The target is the epoxyqueuosine reductase QueH from the Patescibacteria group.

Target sequence: MTKPKMLLHVCCGVCSAYVPEKLLPDYEVTVYFENSNLYPKNEFFKRLEAARVMAEKFNLPFITADYEPAKWYAEVRGLSHEPERGVRCVKCIAHRLDKTMSFAQNNDFSWTATTLSVSRRKNADQINALGFELAQKYKINFLGKDWKKENGEKISQNRAREAGIYRQNYCGCVYSLNTEKTTR

Starting minibinder sequence: NLKNLPPEQKIMYFIEEADREYRKKKGTLTEEEFEDIFEKHKKEAIELSGNEEDADDWFDSFYDYFRDEYLN

Modelled complex:
């Protein structure tokens, strides 16, 4: 029996260090790096390379979406003053999931998932609600998970540390940089 | 306050300023005006961020978006 093909959106090396292991028993997984929200351009490449290393350790195909920060900007323009995890971040997540599902639909993936909910800073219910709504739009399947459960975040962090890959210290978008520097 | 922003946010500030200036001229913008506005804000971003490479890269990423949005 052939495992269904899953396109797994990954946001970073840390978030991709654990999740594929949980999916491989049931899915034929391809890693999809889509993060046009990232600033500066060098941060995009640092996270991309970390995710590529982790995909190689799992022997998974790795696909990089184009880096298109202006298209991300078009979705969040006028919201620069919104608080973290507010409406700007909802639109940011929706944009990234929308690109993932569009690619999946056009490339014969029947399932999608995201690693975004590995982070304690992310609301899994909110992410999954967006994922299910977009899945209806594209007539594709979305696997709604909270990857923090069963120590997922800690396992991800430990594996990233052991692999020696880049571990980011901010959300990644230009509007998040001051917030992290003001709270130690 | 622009002085207190990280260099990366200074670059984004000038992207947003360019976008605002283009919006004021939407429907009447000439190609020459488009290029002048783009280069003016890129020059300011380079000068105030102190990072020409990042400012060039970031502005180049927005060039086609601004053209499509404002020049038809």
């Amino acid at each position: 029996m052939t495992k269904p093909k899953m396109l797994l959106h990954v946001c970073c090396g840390v978030c991709s260090a654990y999740v594929p292991e949980k999916l491989l028993p049931d899915y034929e997984v391809t890693v999809y790096f889509e993060n046009s929200n990232l600033y500066p351009k060098n941060e995009f490449f640092k996270r991309l390379e970390a995710a590529r290393v982790m995909a190689e350790k799992f022997n998974l195909p790795f696909i990089t979406a184009d880096y298109e920060p202006a298209k991300w900007y078009a979705e969040v323009r006028g919201l620069s003053h919104e608080p973290e995890r507010g409406v700007r971040c909802v639109k940011c997540i929706a944009h990234r999931l929308d690109k993932t599902m569009s690619f999946a639909q056009n490339n014969d993936f029947s399932w999608t998932a995201t690693t975004l909910s590995v982070s304690r800073r992310k609301n899994a219910d909110q992410i999954n609600a967006l994922g299910f709504e977009l899945a209806q739009k594209y007539k594709i399947n979305f696997l709604g998970k909270d990857w923090k459960k069963e120590n997922g975040e800690k396992i991800s962090q430990n594996r990233a540390r052991e692999a020696g890959i880049y571990r980011q210290n901010y959300c990644g978008c230009v509007y998040s940089l001051n917030t992290e520097k003001t709270t130690r | 306050n622009l002085k207190n922003l990280p260099p990366e946010q200074k670059i984004m500030y000038f992207i947003e300023e360019a976008d605002r200036e283009y919006r004021k001229k939407k429907g009447t913008l000439t190609e020459e005006e488009f290029e002048d506005i783009f280069e003016k804000h890129k020059k300011e971003a380079i000068e105030l961020s102190g990072n020409e490479e990042d400012a060039d890269d970031w502005f180049d990423s927005f060039y086609d978006y601004f053209r499509d949005e404002y020049l038809n």

All structures and binding effects described here are computed, not measured.

The first candidate carries two binder mutations, E16->Q and Y65->N. E16, on helix 1, hydrogen-bonds to target Y175, while Y65, on helix 3, rests against target A70, Y73 and A74. If both mutations are made, binding is likely to be far poorer. No reliable bound structure emerges, and the starting design remains the template, the design on which new mutations are made. Losing the negative charge, the aromatic ring or both could be responsible.

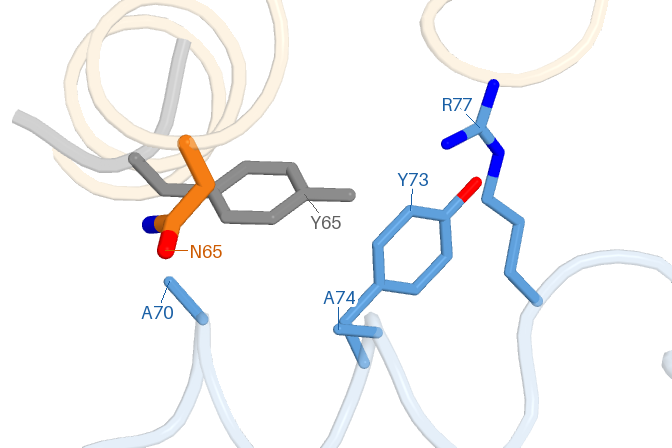
Binder Y65->N near target A70, Y73, A74 and R77, with the old side chain in gray, the new one in orange and target residues in blue. Each close-up shows one of several predicted models, with close polar atoms joined by dashes; some don't hold up in repeat predictions, and the text doesn't count them.

Next come P6->A and R23->Q. Binder P6, in a loop, grazes target N178, and binder R23 holds its positive charge close to that of target R77. As a result of these mutations, predicted affinity is essentially unchanged, so the template stays. A6 has no lasting contact, Q23 only brushes target R77, and binder Q9 loses its hydrogen bond to the backbone of target V174. Any relief from charge repulsion may be small, or offset by that loss.

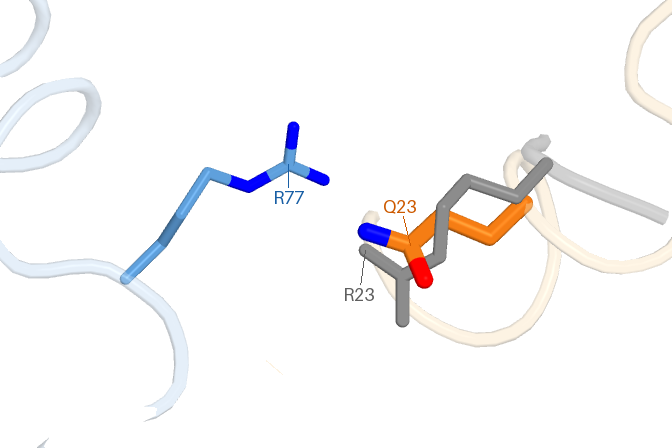
Binder R23->Q beside target R77.

Q9->I and Y65->I replace the glutamine that bonds to the backbone of target V174 and the tyrosine that covers target A70, Y73 and A74. Modelled binding by this variant trails that of the template. I9 lies against target L177 and T179, while I65 reaches only target A70. Isoleucine has neither a hydrogen-bonding side chain nor a broad ring, so either mutation could account for the decline.

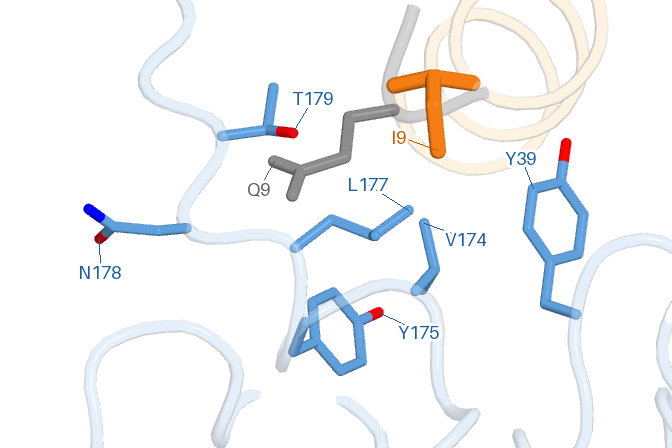
Binder Q9->I among target Y39, V174, Y175, L177, N178 and T179.

E16->D shortens the binder side chain that hydrogen-bonds to target Y175 by one carbon. In summary, the prediction is a neutral change, and it is not carried forward. D16 now touches and hydrogen-bonds to target Y73. Binder I15 also gains contact with that ring, while binder D19 loses its hydrogen bond to it. The shorter acid seems to get by through a change of partners.

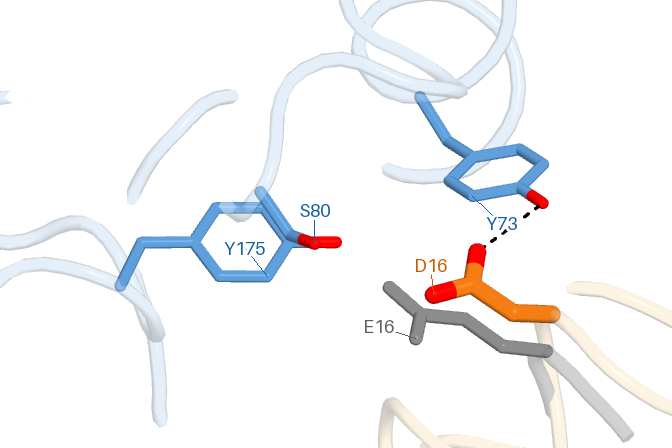
Binder E16->D with target Y73, S80 and Y175.

Another candidate pairs L5->Y with F62->D. Binder L5 is a loop residue with no consistent target contact, whereas F62, on helix 3, presses against target A70 and Y73. With these mutations, binding is expected to be much weaker. The binder finds no convincing placement. A plausible cause is the cost of stripping water from an aspartate where a nonpolar ring used to sit, though L5->Y may contribute.

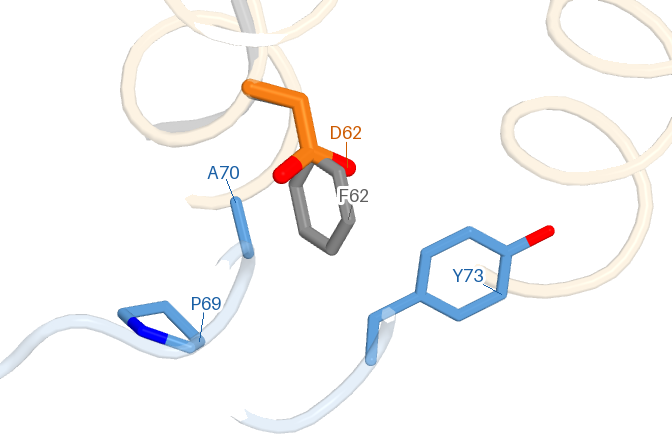
Binder F62->D, overlaid on the template's pose, near target P69, A70 and Y73.

D57->S and S61->F sit one turn apart on helix 3. D57 makes only glancing contact with target K41, and S61 leans on target P69. As a result of the pair, predicted affinity is gained, and this candidate becomes the template. S57 still only skims target K41, but F61 spreads across target K41, Y67 and P69. The larger ring probably covers surface that serine left open, although its effect cannot be separated from that of removing the charge at 57.

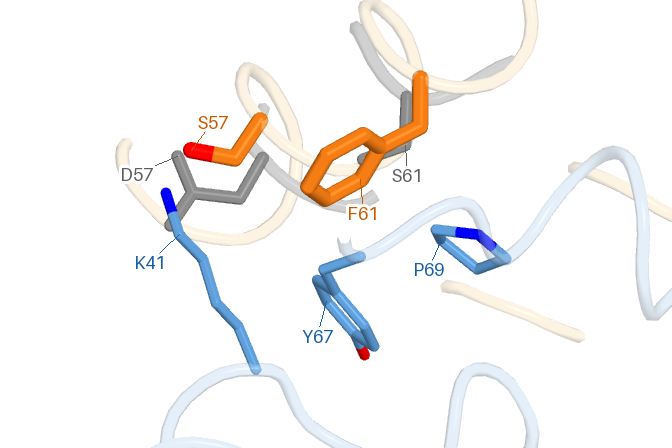
Binder S61->F and D57->S with target K41, Y67 and P69.

On this new template, F62->P and Y65->R replace two rings that both touch target A70 and Y73, with Y65 also reaching target A74. Computed binding by the variant falls far behind that of the template. There is no dependable complex to inspect. Proline tends to disrupt helices, and an arginine at 65 would bring positive charge near target R77, so both could add to the cost of the lost aromatic packing.

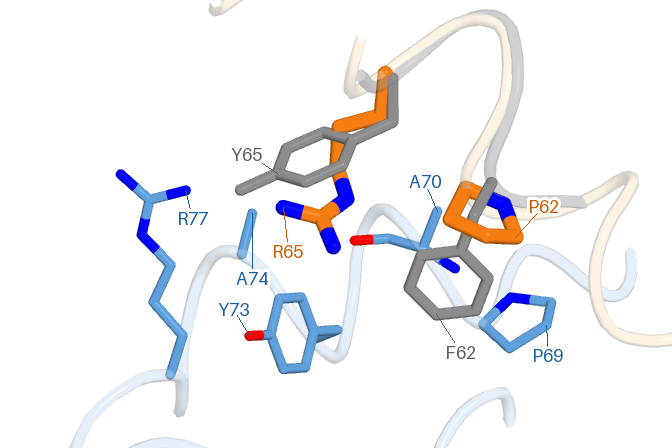
Binder Y65->R and F62->P, overlaid on the template's pose, near target P69, A70, Y73, A74 and R77.

E16->Q is now combined with F62->S. In the template, E16 both touches and hydrogen-bonds to target Y175, and F62 sits against target A70 and Y73. The predicted verdict for this pair is a large setback. The binding mode becomes uncertain. Each of the two contacting helices loses something, a charge on one and a ring on the other, and the blame cannot be divided between them.

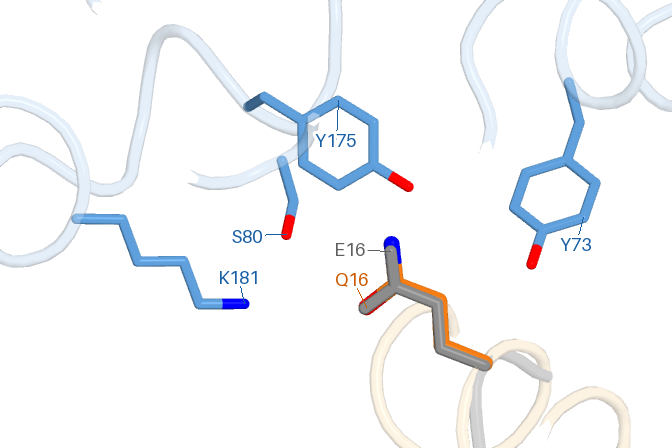
Binder E16->Q, overlaid on the template's pose, near target Y73, S80, Y175 and K181.

N4->D adds a negative charge at a binder loop position that has no stable contact with the target. If it is made, binding is likely to be comparable, and the template keeps N4. D4 does not engage the target either, which probably explains why the charge matters so little.

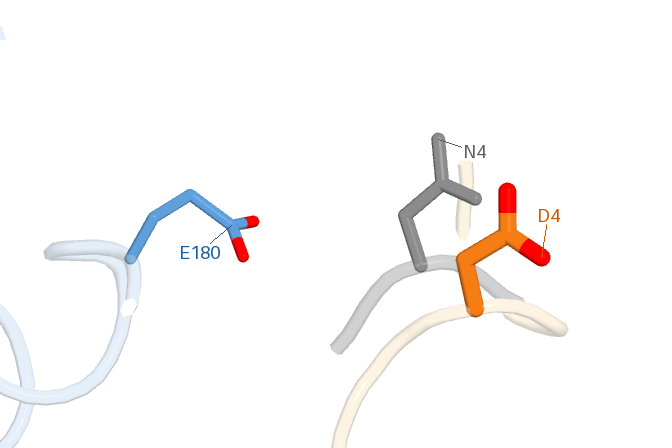
Binder N4->D with target E180.

D19->S changes a helix 1 residue that lies against target Y73, hydrogen-bonds to it and forms a salt bridge with target R77. As a result, affinity is predicted to drop. S19 retains only a faint contact with target Y73. Serine is shorter and uncharged, so the likely cause is the loss of the salt bridge and hydrogen bond that one carboxylate supplied together.

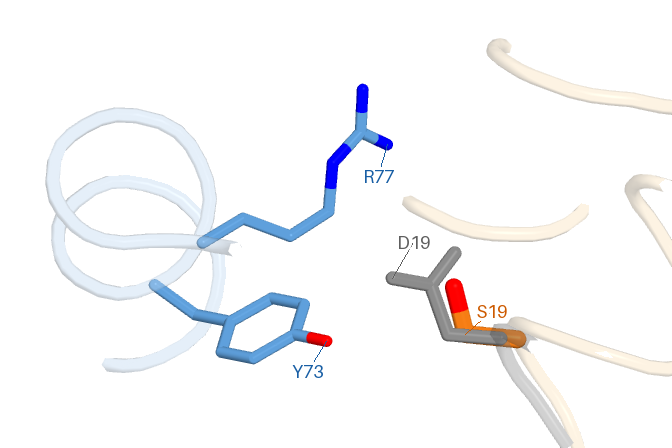
Binder D19->S with target Y73 and R77.

E16->K reverses the charge of the binder residue that bonds to and rests on target Y175. Predicted binding by this variant lags far behind the template's. No well-defined complex forms in the prediction, and this time position 16 alone is responsible. Lysine cannot accept hydrogen bonds as a carboxylate does, which may be what this part of the target requires.

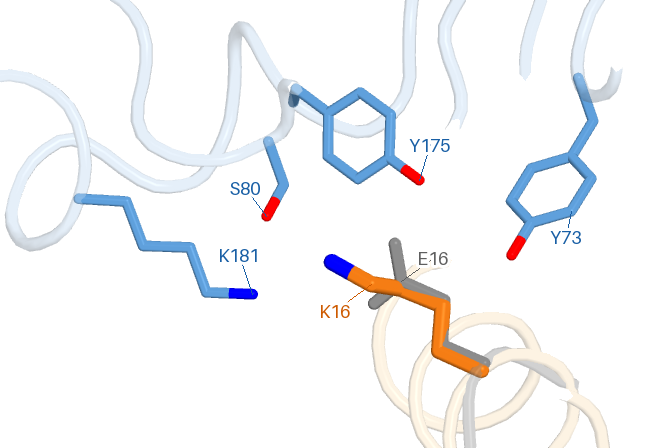
Binder E16->K, overlaid on the template's pose, near target Y73, S80, Y175 and K181.

E16->L gives that same partner of target Y175 a nonpolar side chain. In short, the computed result is a major setback. Again the binder cannot be placed with any certainty. Since aspartate was tolerated on the starting design, while lysine and leucine are not tolerated here, the acidic group appears to matter more than length or bulk.

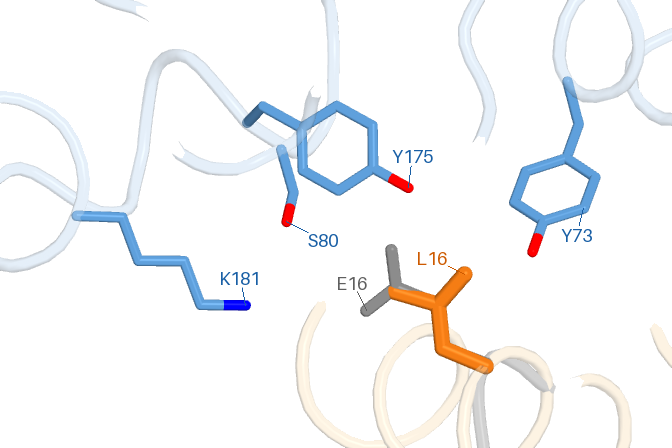
Binder E16->L, overlaid on the template's pose, near target Y73, S80, Y175 and K181.

The next candidate combines Q9->E and Y65->I. In this template, Q9 hydrogen-bonds to the backbone of target V174 and L177 and also touches target N178, while Y65 spans target A70, Y73 and A74. If both are changed, binding is likely to be poorer. E9 touches target L177 and bonds through its own backbone to target Y39, and I65 meets target A70 and K71. Glutamate lacks the amide's hydrogen-bond donor and isoleucine misses target Y73, so either could explain the result.

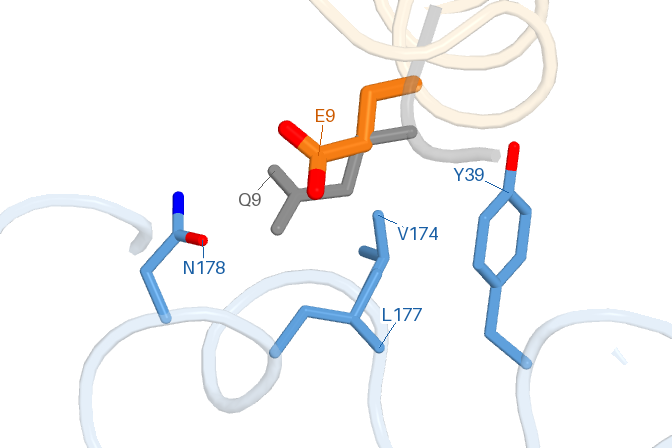
Binder Q9->E among target Y39, V174, L177 and N178.

N4->Q lengthens the binder loop residue that has no regular partner on the target. Affinity is neither gained nor lost in the prediction, and the template is unchanged. Q4 finds no partner either. Together with the aspartate variant, this suggests that position 4 lies outside the working interface.

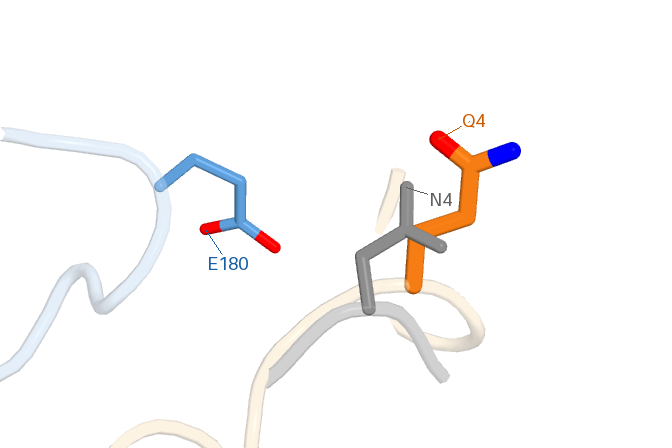
Binder N4->Q with target E180.

W58->D and Y70->W both alter helix 3. Binder W58 nestles against target Y39, Y67 and P69, while binder Y70 just reaches target R77. Binding by this variant is modelled to fall short of the template's. D58 touches and hydrogen-bonds to target Y39, W70 remains marginal, and binder E8 picks up contact with target P40. These gains may not repay the lost nonpolar packing at 58, though a cost from W70 is also possible.

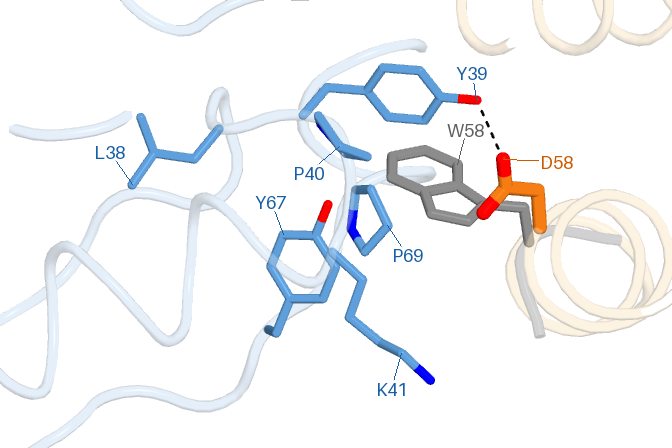
Binder W58->D among target Y39, P40, K41, Y67 and P69.

E16->V and E69->Q remove two binder acids, the first bonded to target Y175 and the second in slight contact with target R77. The predicted outcome is a severe setback. No trustworthy bound arrangement is found. Valine at 16 is the likelier culprit, given what leucine did there alone, but E69->Q is not tested separately.

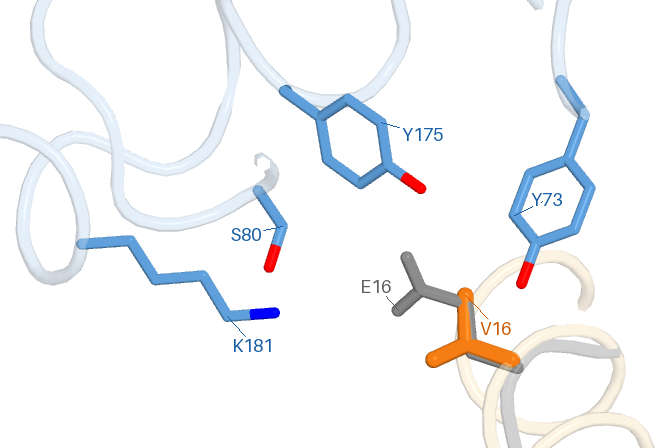
Binder E16->V, overlaid on the template's pose, near target Y73, S80, Y175 and K181.

Y70->A trims away the binder ring that skims target R77. If this mutation is made, binding is likely to be better, and it joins D57->S and S61->F in the template. The new alanine has no persistent contact with the target, so the contacts do not explain the gain.

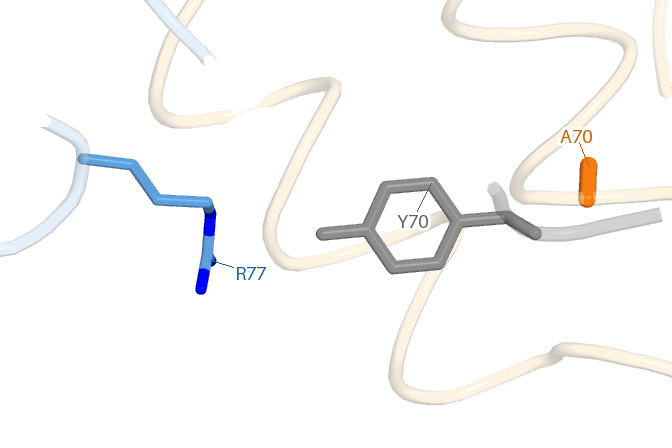
Binder Y70->A beside target R77.

E8->G and W58->M change two binder residues that both lean on target Y39. E8 also bonds to that tyrosine through its backbone, touches target L177 and forms a salt bridge with target R184, while W58 also contacts target P69. As a result of these mutations, predicted affinity rises sharply, and the candidate becomes the template.

The binder shifts on the target. G8 forms a backbone-to-backbone hydrogen bond with target L177, and M58 fits against target Y39, V174 and L177, its backbone bonding to the tyrosine. Binder L5 gains contact with target H81, binder P7 meets target N178, and binder Q9 bonds to the backbone of target S80. In exchange, binder F61 leaves target K41 and Y67, and binder F62 leaves target P69. A tiny glycine and a flexible methionine may let the helices settle closer, but neither can be credited alone.

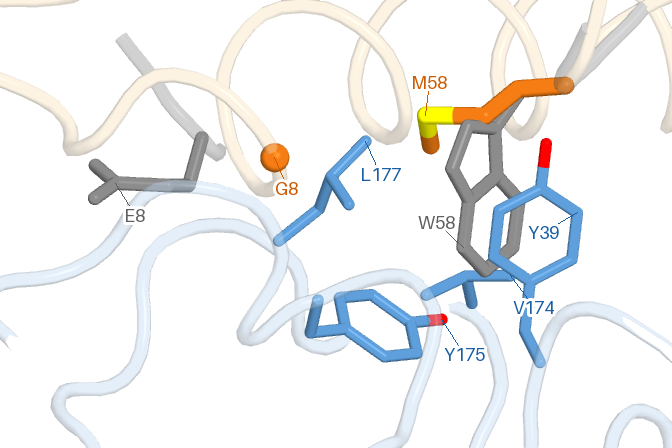
Binder W58->M and E8->G, with the old binder overlaid on the new pose, near target Y39, V174, Y175 and L177.

The best design overall carries E8->G, D57->S, W58->M, S61->F and Y70->A. It has a confidently modelled interface and is predicted to bind far better than the starting design.

Final sequence: NLKNLPPGQKIMYFIEEADREYRKKKGTLTEEEFEDIFEKHKKEAIELSGNEEDADSMFDFFYDYFRDEALN

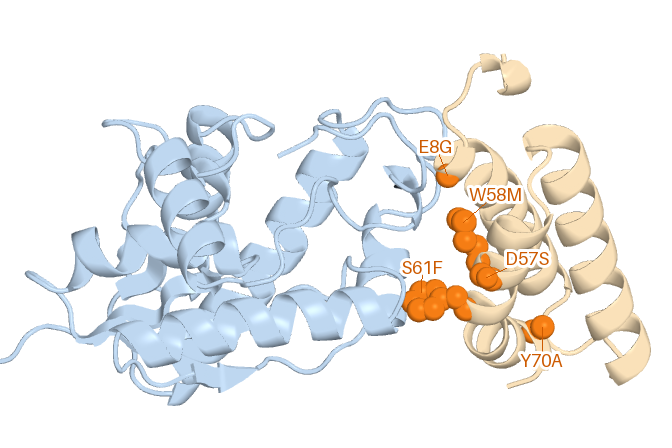
The whole final complex, with the target in pale blue, the binder in pale orange and the side chains that differ from the start as orange spheres.

Against this target, the predictions favor two acids on binder helix 1. Position 16 calls for a carboxylate: in the final design, E16 hydrogen-bonds to target S80 and Y175 and to the backbone of target G78 and S80. Aspartate was comparable there, but was tried only before the binder shifted. Binder D19 pairs with target Y73 and R77 and does better than serine. Nearby, binder Q9 offers an amide to the target backbone, and binder M12, never varied, lies against target Y73, V174 and Y175.

On helix 3, the predictions favor aromatic rings at 61, 62 and 65, which together cover target Y39, P69, A70, Y73 and V174. They also favor methionine at binder 58 combined with glycine at 8. These preferences come from paired mutations, with F61 arriving alongside S57, whereas alanine at binder 70 helps on its own. The changes to avoid are a positive or nonpolar side chain at 16, loss of the acid at 19 and, less certainly, aspartate at 58 or replacement of Q9, F62 or Y65.